Nanobody variants against a YlbF family regulator

The target was a YlbF family regulator from Lachnospiraceae: MVEGHMYRVAMDFIRGIKGSEEFREYKAGLERIQEEPDLYDKVNEFRKKNYMLQNAEDSEDYIERLEELDREFEDVRAIPMVDDFLAAELGFCRMMQEINQLVWEEIDFQ

The starting binder was a nanobody (VHH) of 118 residues: QVQLQESGGGLVQPGGSLRLSCAASGFTLSKFIMSWVRQAPGEGREWVSSIPNFRSFQYYADSVKGRFTIARDNVKNTLYLLMDSLKSDDTAVYYCARPKGENHYDSWGQGTQVTVSS

Structure prediction before any mutation:
């Protein structure tokens, strides 16, 4: 468990992330979708199915099933509100991936 | 060492299909957002698709939505791009890449050529 000084440093870092444009855009997009319960349920259904399928072991037809799932939800992802959210989500996650790599580079683990 | 190796490109007619593969070594593919990027002759690199390492949809450029599918096989540590309804505008070298922020990538493969011509 991180405690004391390092806890405070970590919390300041997290506050910085939550203050970023990328995080704010992601959260705004998520909140807009949440105001549409039927759409929110559909987005979450796809996200759950997609994650479970990508993490399933030893599926001979994995690629075919993923293609079918992608086609099933094509109309949902074409909705402008969903499309905007997915773009914001990707942007935030790319930022987080960059931050993680920066930490490794600056600590010089290589 | 982080390494990416693309394969599966070739010559196809318009309307045809191809399946690109990208073998990853030196890291666990499923722990990262991964992307396909393409570059046509004399042009800049164009983002095509990304697959998340978290619970979400896959991401596609408007030019390929409904025609391309990005996929990941965690057991084989391999990324795929399944391309259907190919057009001449899809002619390019296709790279798999590991994103590092917007429009930046910290790892690239050597690329695989896709040529769509009648």
């Amino acid at each position: 468990m991180v405690e004391g000084h390092m806890y405070r440093v970590a919390m300041d870092f997290i506050r910085g992330i939550k203050g970023s444009e990328e995080f704010r855009e992601y959260k705004a997009g998520l909140e807009r979708i949440q105001e549409e319960p039927d759409l929110y349920d559909k987005v979450n259904e796809f996200r759950k199915k997609n994650y479970m399928l990508q993490n399933a072991e030893d599926s001979e037809d994995y690629i075919e099933r993923l293609e079918e799932l992608d086609r099933e939800f094509e109309d949902v992802r074409a909705i402008p509100m969903v499309d905007d959210f997915l773009a914001a989500e990707l942007g935030f996650c790319r930022m987080m991936q960059e931050i993680n790599q920066l930490v490794w580079e600056e600590i010089d683990f290589q | 060492q982080v390494q990416l190796q693309e394969s599966g490109g070739g010559l196809v007619q318009p309307g045809g299909s191809l399946r690109l593969s990208c073998a990853a070594s030196g890291f666990t593919l499923s722990k990262f957002i991964m992307s396909w990027v393409r570059q046509a002759p004399g042009e800049g690199r164009e983002w095509v698709s990304s697959i998340p390492n978290f619970r979400s949809f896959q991401y596609y450029a408007d030019s390929v939505k409904g025609r391309f599918t990005i996929a990941r096989d965690n057991v084989k540590n391999t990324l795929y791009l399944l391309m259907d309804s190919l057009k001449s505008d899809d002619t390019a070298v296709y790279y798999c890449a590991r994103p590092k922020g917007e429009n930046h990538y910290d790892s690239w493969g050597q690329g695989t050529q896709v040529t769509v011509s009648s």

The site was helical. The binder's CDR2 lay against a hydrophobic patch that included target Phe46, Leu86 and Leu90, bordered by Arg47, Asn50 and Glu89. CDR1 and CDR3 met the target from Cys93 to Glu105, while the framework rested near target Ile63, Glu67 and Asp70. Residues are numbered sequentially along each chain, rather than by an antibody scheme. All structures and outcomes described here were computed, and none was measured.

1. Y59N, in CDR2, reduced predicted binding relative to the starting design. Binder Tyr59 had rested against target Leu86 and Leu90 and hydrogen-bonded to Glu89. The mutant could not be placed reliably, but the shorter asparagine probably could neither cover the leucines nor reach the glutamate.

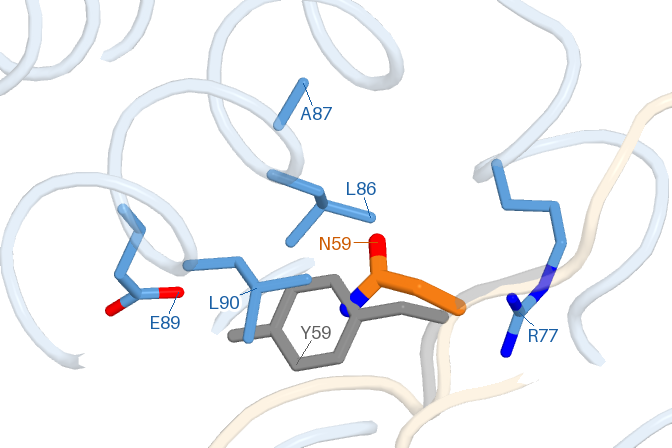
Y59N is shown near target Leu86, Glu89 and Leu90, with the old side chain gray, the new one orange and target residues blue. The close-ups each come from a single predicted structure, whose polar contacts are dashed; some don't hold up in repeat predictions, and the text doesn't count them.

2. The mutant combining I33H, F57L and K100Y, one mutation in each CDR, was predicted to bind far worse. Binder Ile33 had touched target Cys93 and Gln97, Phe57 had occupied the hydrophobic patch, and Lys100 had formed a salt bridge with target Glu105. No dependable complex emerged. Losses of nonpolar contact or charge pairing were both plausible, but their effects could not be separated.

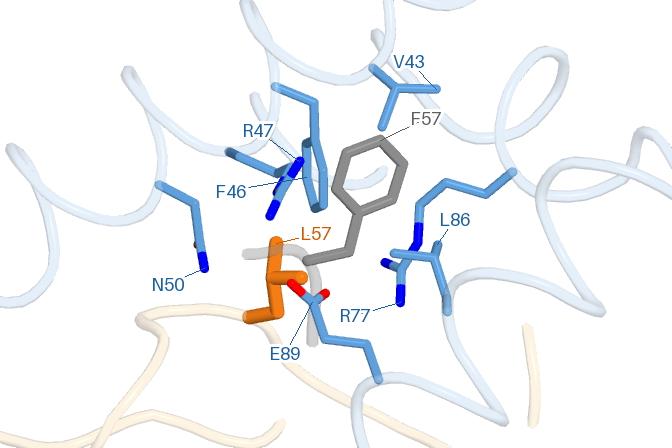
F57L is shown among target Val43, Phe46, Arg47 and Leu86.

3. F32R in CDR1 and G101E in CDR3 were together expected to reduce affinity greatly. Binder Phe32 had leaned on target Gln97, while Gly101 had only grazed target Arg94 and Glu98. The new arrangement was uncertain. Removing the aromatic ring, or bringing an acid near target Glu98, might have been responsible.

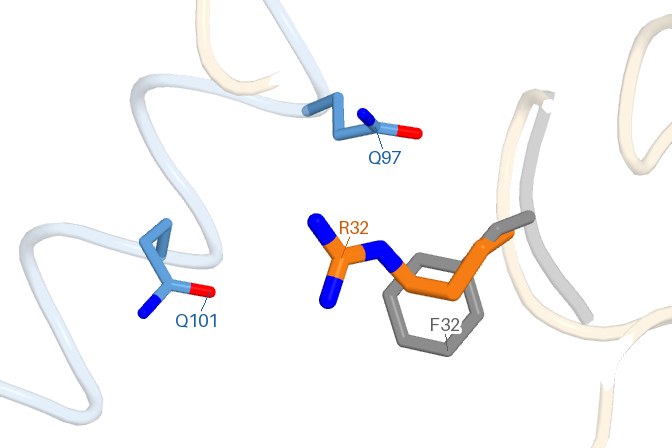
F32R is shown beside target Gln97 and Gln101.

4. With E102L in CDR3, predicted binding improved, and this mutant became the running best. Binder Glu102 had hardly met target Arg94, whereas leucine packed against target Glu22 and Gly91. Nearby, binder Pro99 gained contact with target Arg94, and Gly101 made a backbone hydrogen bond to it. The nonpolar side chain apparently seated the loop well enough to outweigh losing the salt bridge of binder Lys100.

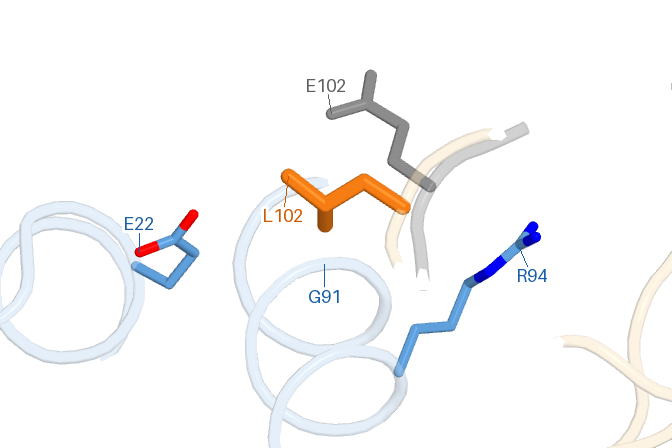
E102L is shown with target Glu22, Gly91 and Arg94.

5. Adding R55A, Q58N and G101N to the running best sharply reduced predicted binding. In CDR2, Arg55 had lain against target Tyr51 and Gln58 had hydrogen-bonded to target Asn50; in CDR3, Gly101 had bonded to target Arg94. Shorter CDR2 side chains may have fallen out of reach, or Asn101 may have distorted its loop, but there was no trustworthy structure to decide between these possibilities.

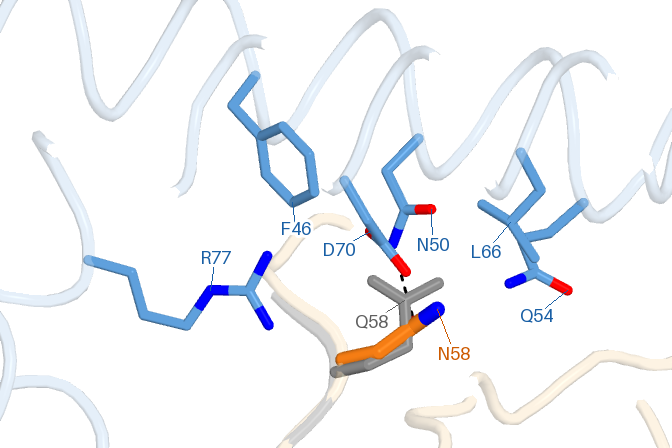
Q58N is shown near target Asn50, Gln54, Asp70 and Arg77.

6. The mutant with F57I and G101N was predicted to bind much worse. Binder Phe57 had contacted target Val43, Phe46, Arg47 and Leu86, and the new contacts could not be established. Isoleucine branches close to the backbone and may have fitted this patch poorly, although replacing binder Gly101 could equally have explained the result.

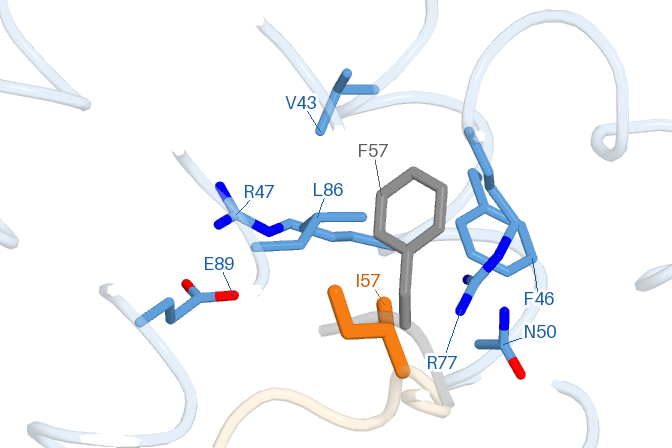
F57I is shown against target Val43, Phe46, Arg47 and Leu86.

7. F57M with H104D was expected to enhance affinity, and both were carried forward. Binder Met57 kept contact with target Phe46, Arg47 and Leu86 and exchanged Val43 for Phe73, suggesting that a flexible hydrophobic chain suited the patch. In CDR3, Asp104 retained the histidine's backbone hydrogen bond to target Arg94. Target Glu89 gained a salt bridge with binder Arg55 but lost its hydrogen bond to binder Ser56. Neither mutation could be credited alone.

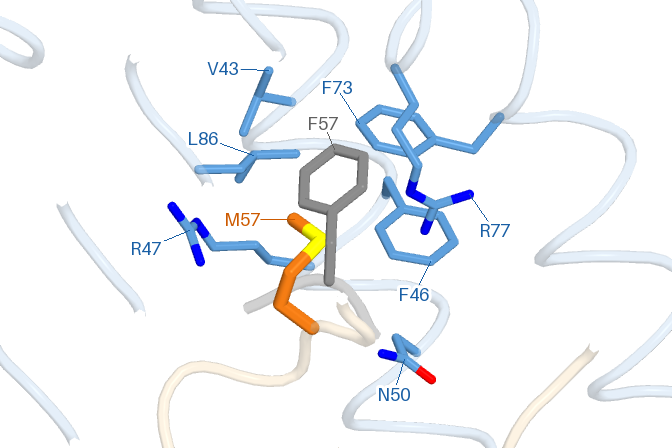
F57M is shown with target Phe46, Arg47, Phe73 and Leu86.

8. F32Y, S50Y and G101E together caused a large fall in predicted binding. Binder Phe32 had touched target Gln97 and Gln101, Ser50 in CDR2 had sat against target Leu90, and Gly101 had bonded to target Arg94. Every replacement added bulk, so crowding was a reasonable explanation, though the mutant's position on the target remained unresolved.

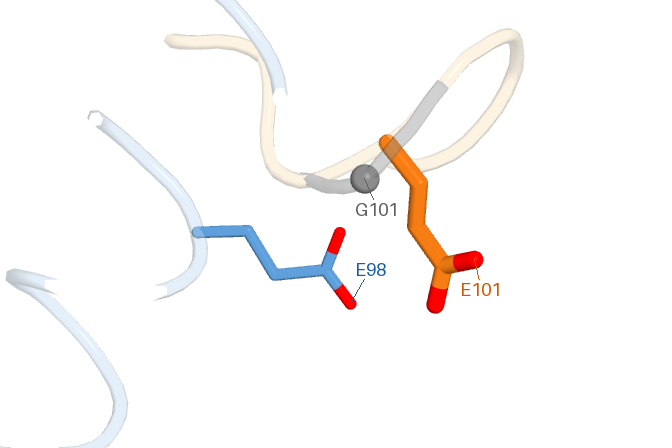
G101E is shown beside target Glu98.

9. Y59N, now made in the updated running best, greatly reduced predicted binding. Binder Tyr59 had still covered target Leu86 and Leu90 and bonded to Glu89, and asparagine again gave no reliable complex. Losses in both backgrounds suggested that a small polar group could not stand in for the ring and its hydroxyl.

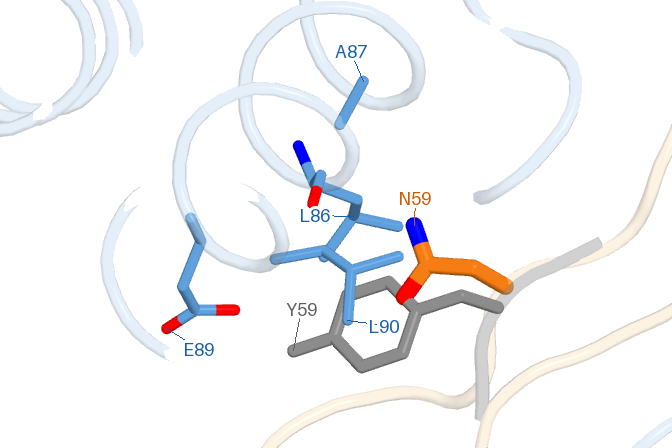
Y59N is shown with target Leu86, Ala87, Glu89 and Leu90.

10. G101H alone was expected to reduce affinity substantially. Histidine reached target Glu98, but the glycine's backbone hydrogen bond to target Arg94 disappeared, as did the contacts of binder Asp104 and Tyr105 with that arginine. Glycine takes little room and permits unusual backbone angles, which probably let CDR3 fit closely around it. This could also have contributed to the earlier results involving G101E and G101N.

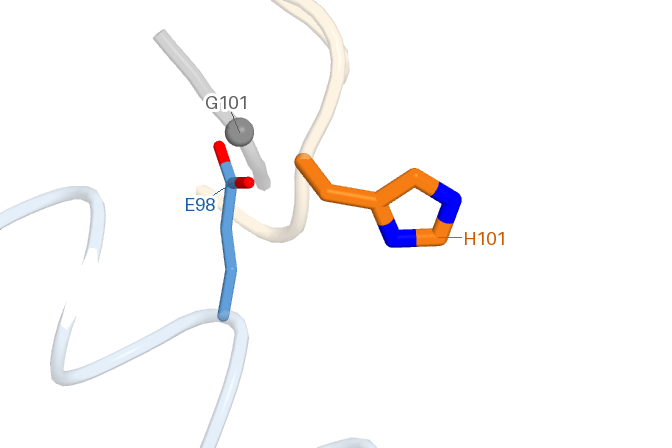
G101H is shown next to target Glu98.

11. Pairing Y59E with P99T gave a mutant predicted to bind far worse. Glutamate removed the binder's ring from target Leu86 and Leu90 and may have repelled Glu89. Threonine may have loosened CDR3, where Pro99 had touched target Arg94 and made a backbone hydrogen bond to Gln97. Without a credible model of the complex, both explanations remained tentative.

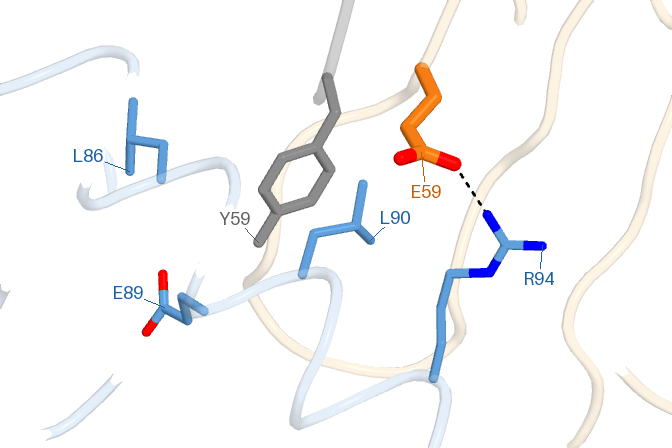
Y59E is shown near target Leu86, Glu89, Leu90 and Arg94.

12. I51V, K100R and N103Q together improved predicted binding and entered the running best. Binder Lys100 had only brushed the target, whereas Arg100 lay along target Glu98 and Gln101 and formed a salt bridge with Glu105. Val51 in CDR2 lost a marginal contact with target Gln54, and Gln103, like the asparagine before it, scarcely reached target Arg94. Arginine's longer reach offered the likeliest explanation, but it was not tested alone.

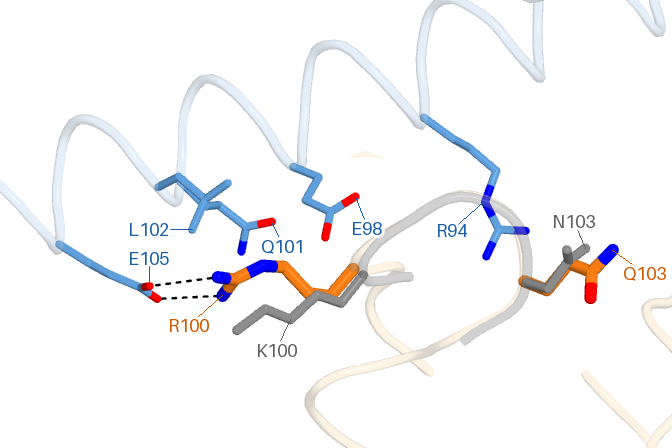
K100R and N103Q are shown with target Arg94, Glu98, Gln101 and Glu105.

13. The R55Y mutant was predicted to bind worse. In CDR2, tyrosine kept the backbone hydrogen bond to target Arg47, removed the like-charge pairing with it, and added a hydrogen bond to target Tyr26 and contact with Cys93. However, it could not form the salt bridge with target Glu89, which seemingly mattered more than these gains.

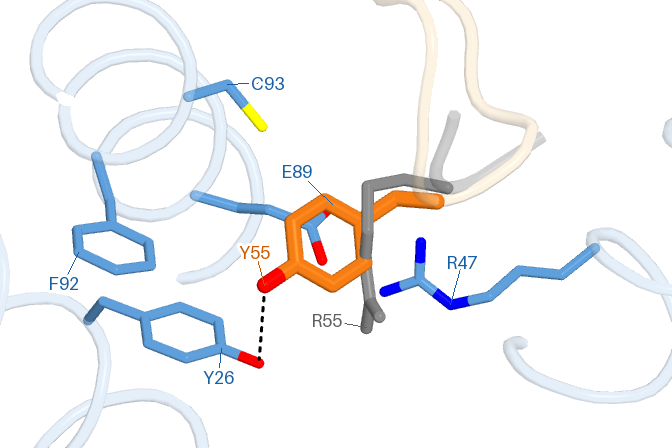
R55Y is shown among target Tyr26, Arg47, Glu89 and Cys93.

14. With S35G, S56K and L102Y, predicted binding dropped steeply. Gly35 in CDR1 lost only a faint contact with target Arg94, and Lys56 in CDR2 kept the serine's contacts with target Arg47, Asn50 and Tyr51. Binder Tyr102 gave up the leucine's packing against target Glu22 and Met95, while binder Arg55 and Asp104 lost backbone hydrogen bonds. The larger ring may have unsettled CDR3, although the other mutations could have contributed.

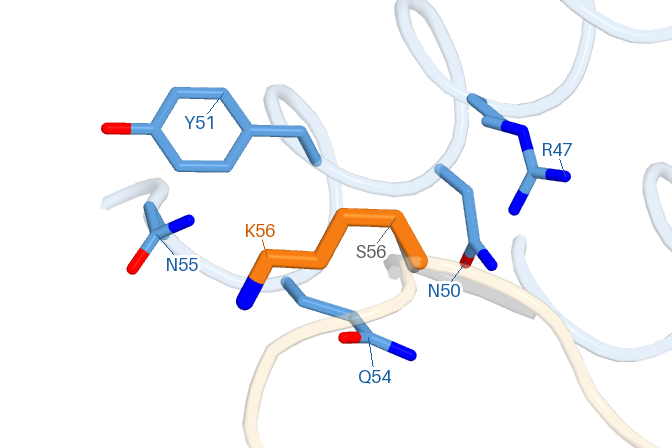
S56K is shown beside target Arg47, Asn50 and Tyr51.

15. Y59I was expected to reduce affinity severely. Isoleucine touched target Leu86 and Ala87 but lacked the tyrosine's contact with Leu90 and hydrogen bond to Glu89. Framework Trp47 also parted from target Leu90. Hydrophobic character alone therefore seemed insufficient at this position.

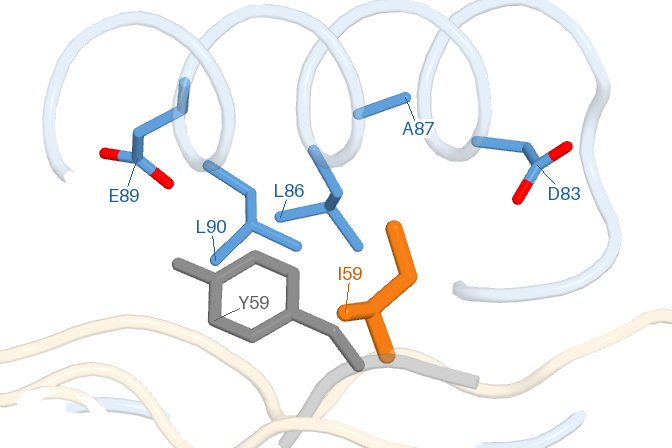
Y59I is shown near target Leu86, Ala87, Glu89 and Leu90.

16. P52N, in CDR2, improved predicted binding and was retained. Binder Pro52 had made no lasting target contact, and asparagine only skimmed target Cys93, so direct contacts explained little. Binder Arg55 gained packing against target Arg47 and Cys93, while binder Phe54 left that cysteine. Removing the rigid proline may have allowed the loop to settle differently.

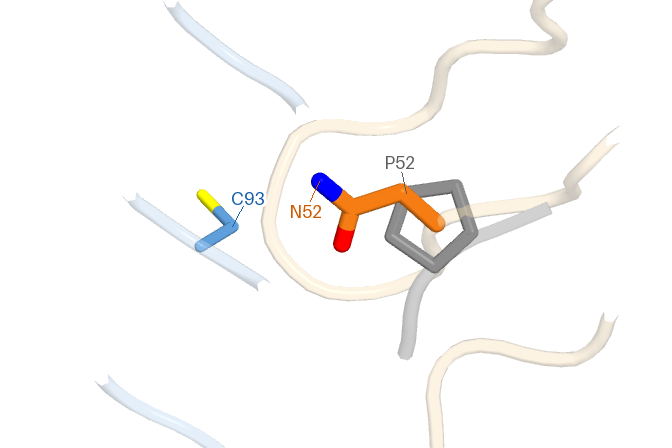
P52N is shown beside target Cys93.

The best design overall carried I51V, P52N, F57M, K100R, E102L, N103Q and H104D, and was predicted to bind far better than the start, with a confidently modelled interface: QVQLQESGGGLVQPGGSLRLSCAASGFTLSKFIMSWVRQAPGEGREWVSSVNNFRSMQYYADSVKGRFTIARDNVKNTLYLLMDSLKSDDTAVYYCARPRGLQDYDSWGQGTQVTVSS

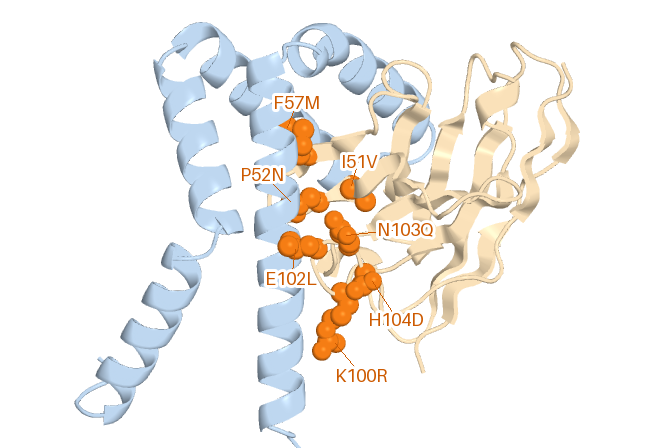
The whole final complex is shown with the target pale blue, the binder pale orange and the side chains that differ from the start as orange spheres.

Against this target, the predictions favored a CDR2 that combined hydrophobic packing with polar contacts. Binder position 59 did best as tyrosine, covering target Leu86 and Leu90 while bonding to Glu89. Arginine at 55 paired with the same glutamate, and asparagine was preferred to proline at 52. Methionine at 57 suited the patch around target Phe46, though it was never tested alone. Outside this loop, binder Phe32 and Ile33 remained against target Gln97, supported by framework contacts such as Tyr60 with target Asp70.

In CDR3, the predictions favored a backbone held close to target Arg94, with glycine at 101 and leucine at 102. Arginine at 100, also tested only in combination, supplied a long positive side chain for target Glu105. They argued against replacing binder Gly101, putting a smaller or acidic residue at 59, or trading the salt bridge at 55 for additional neutral contacts.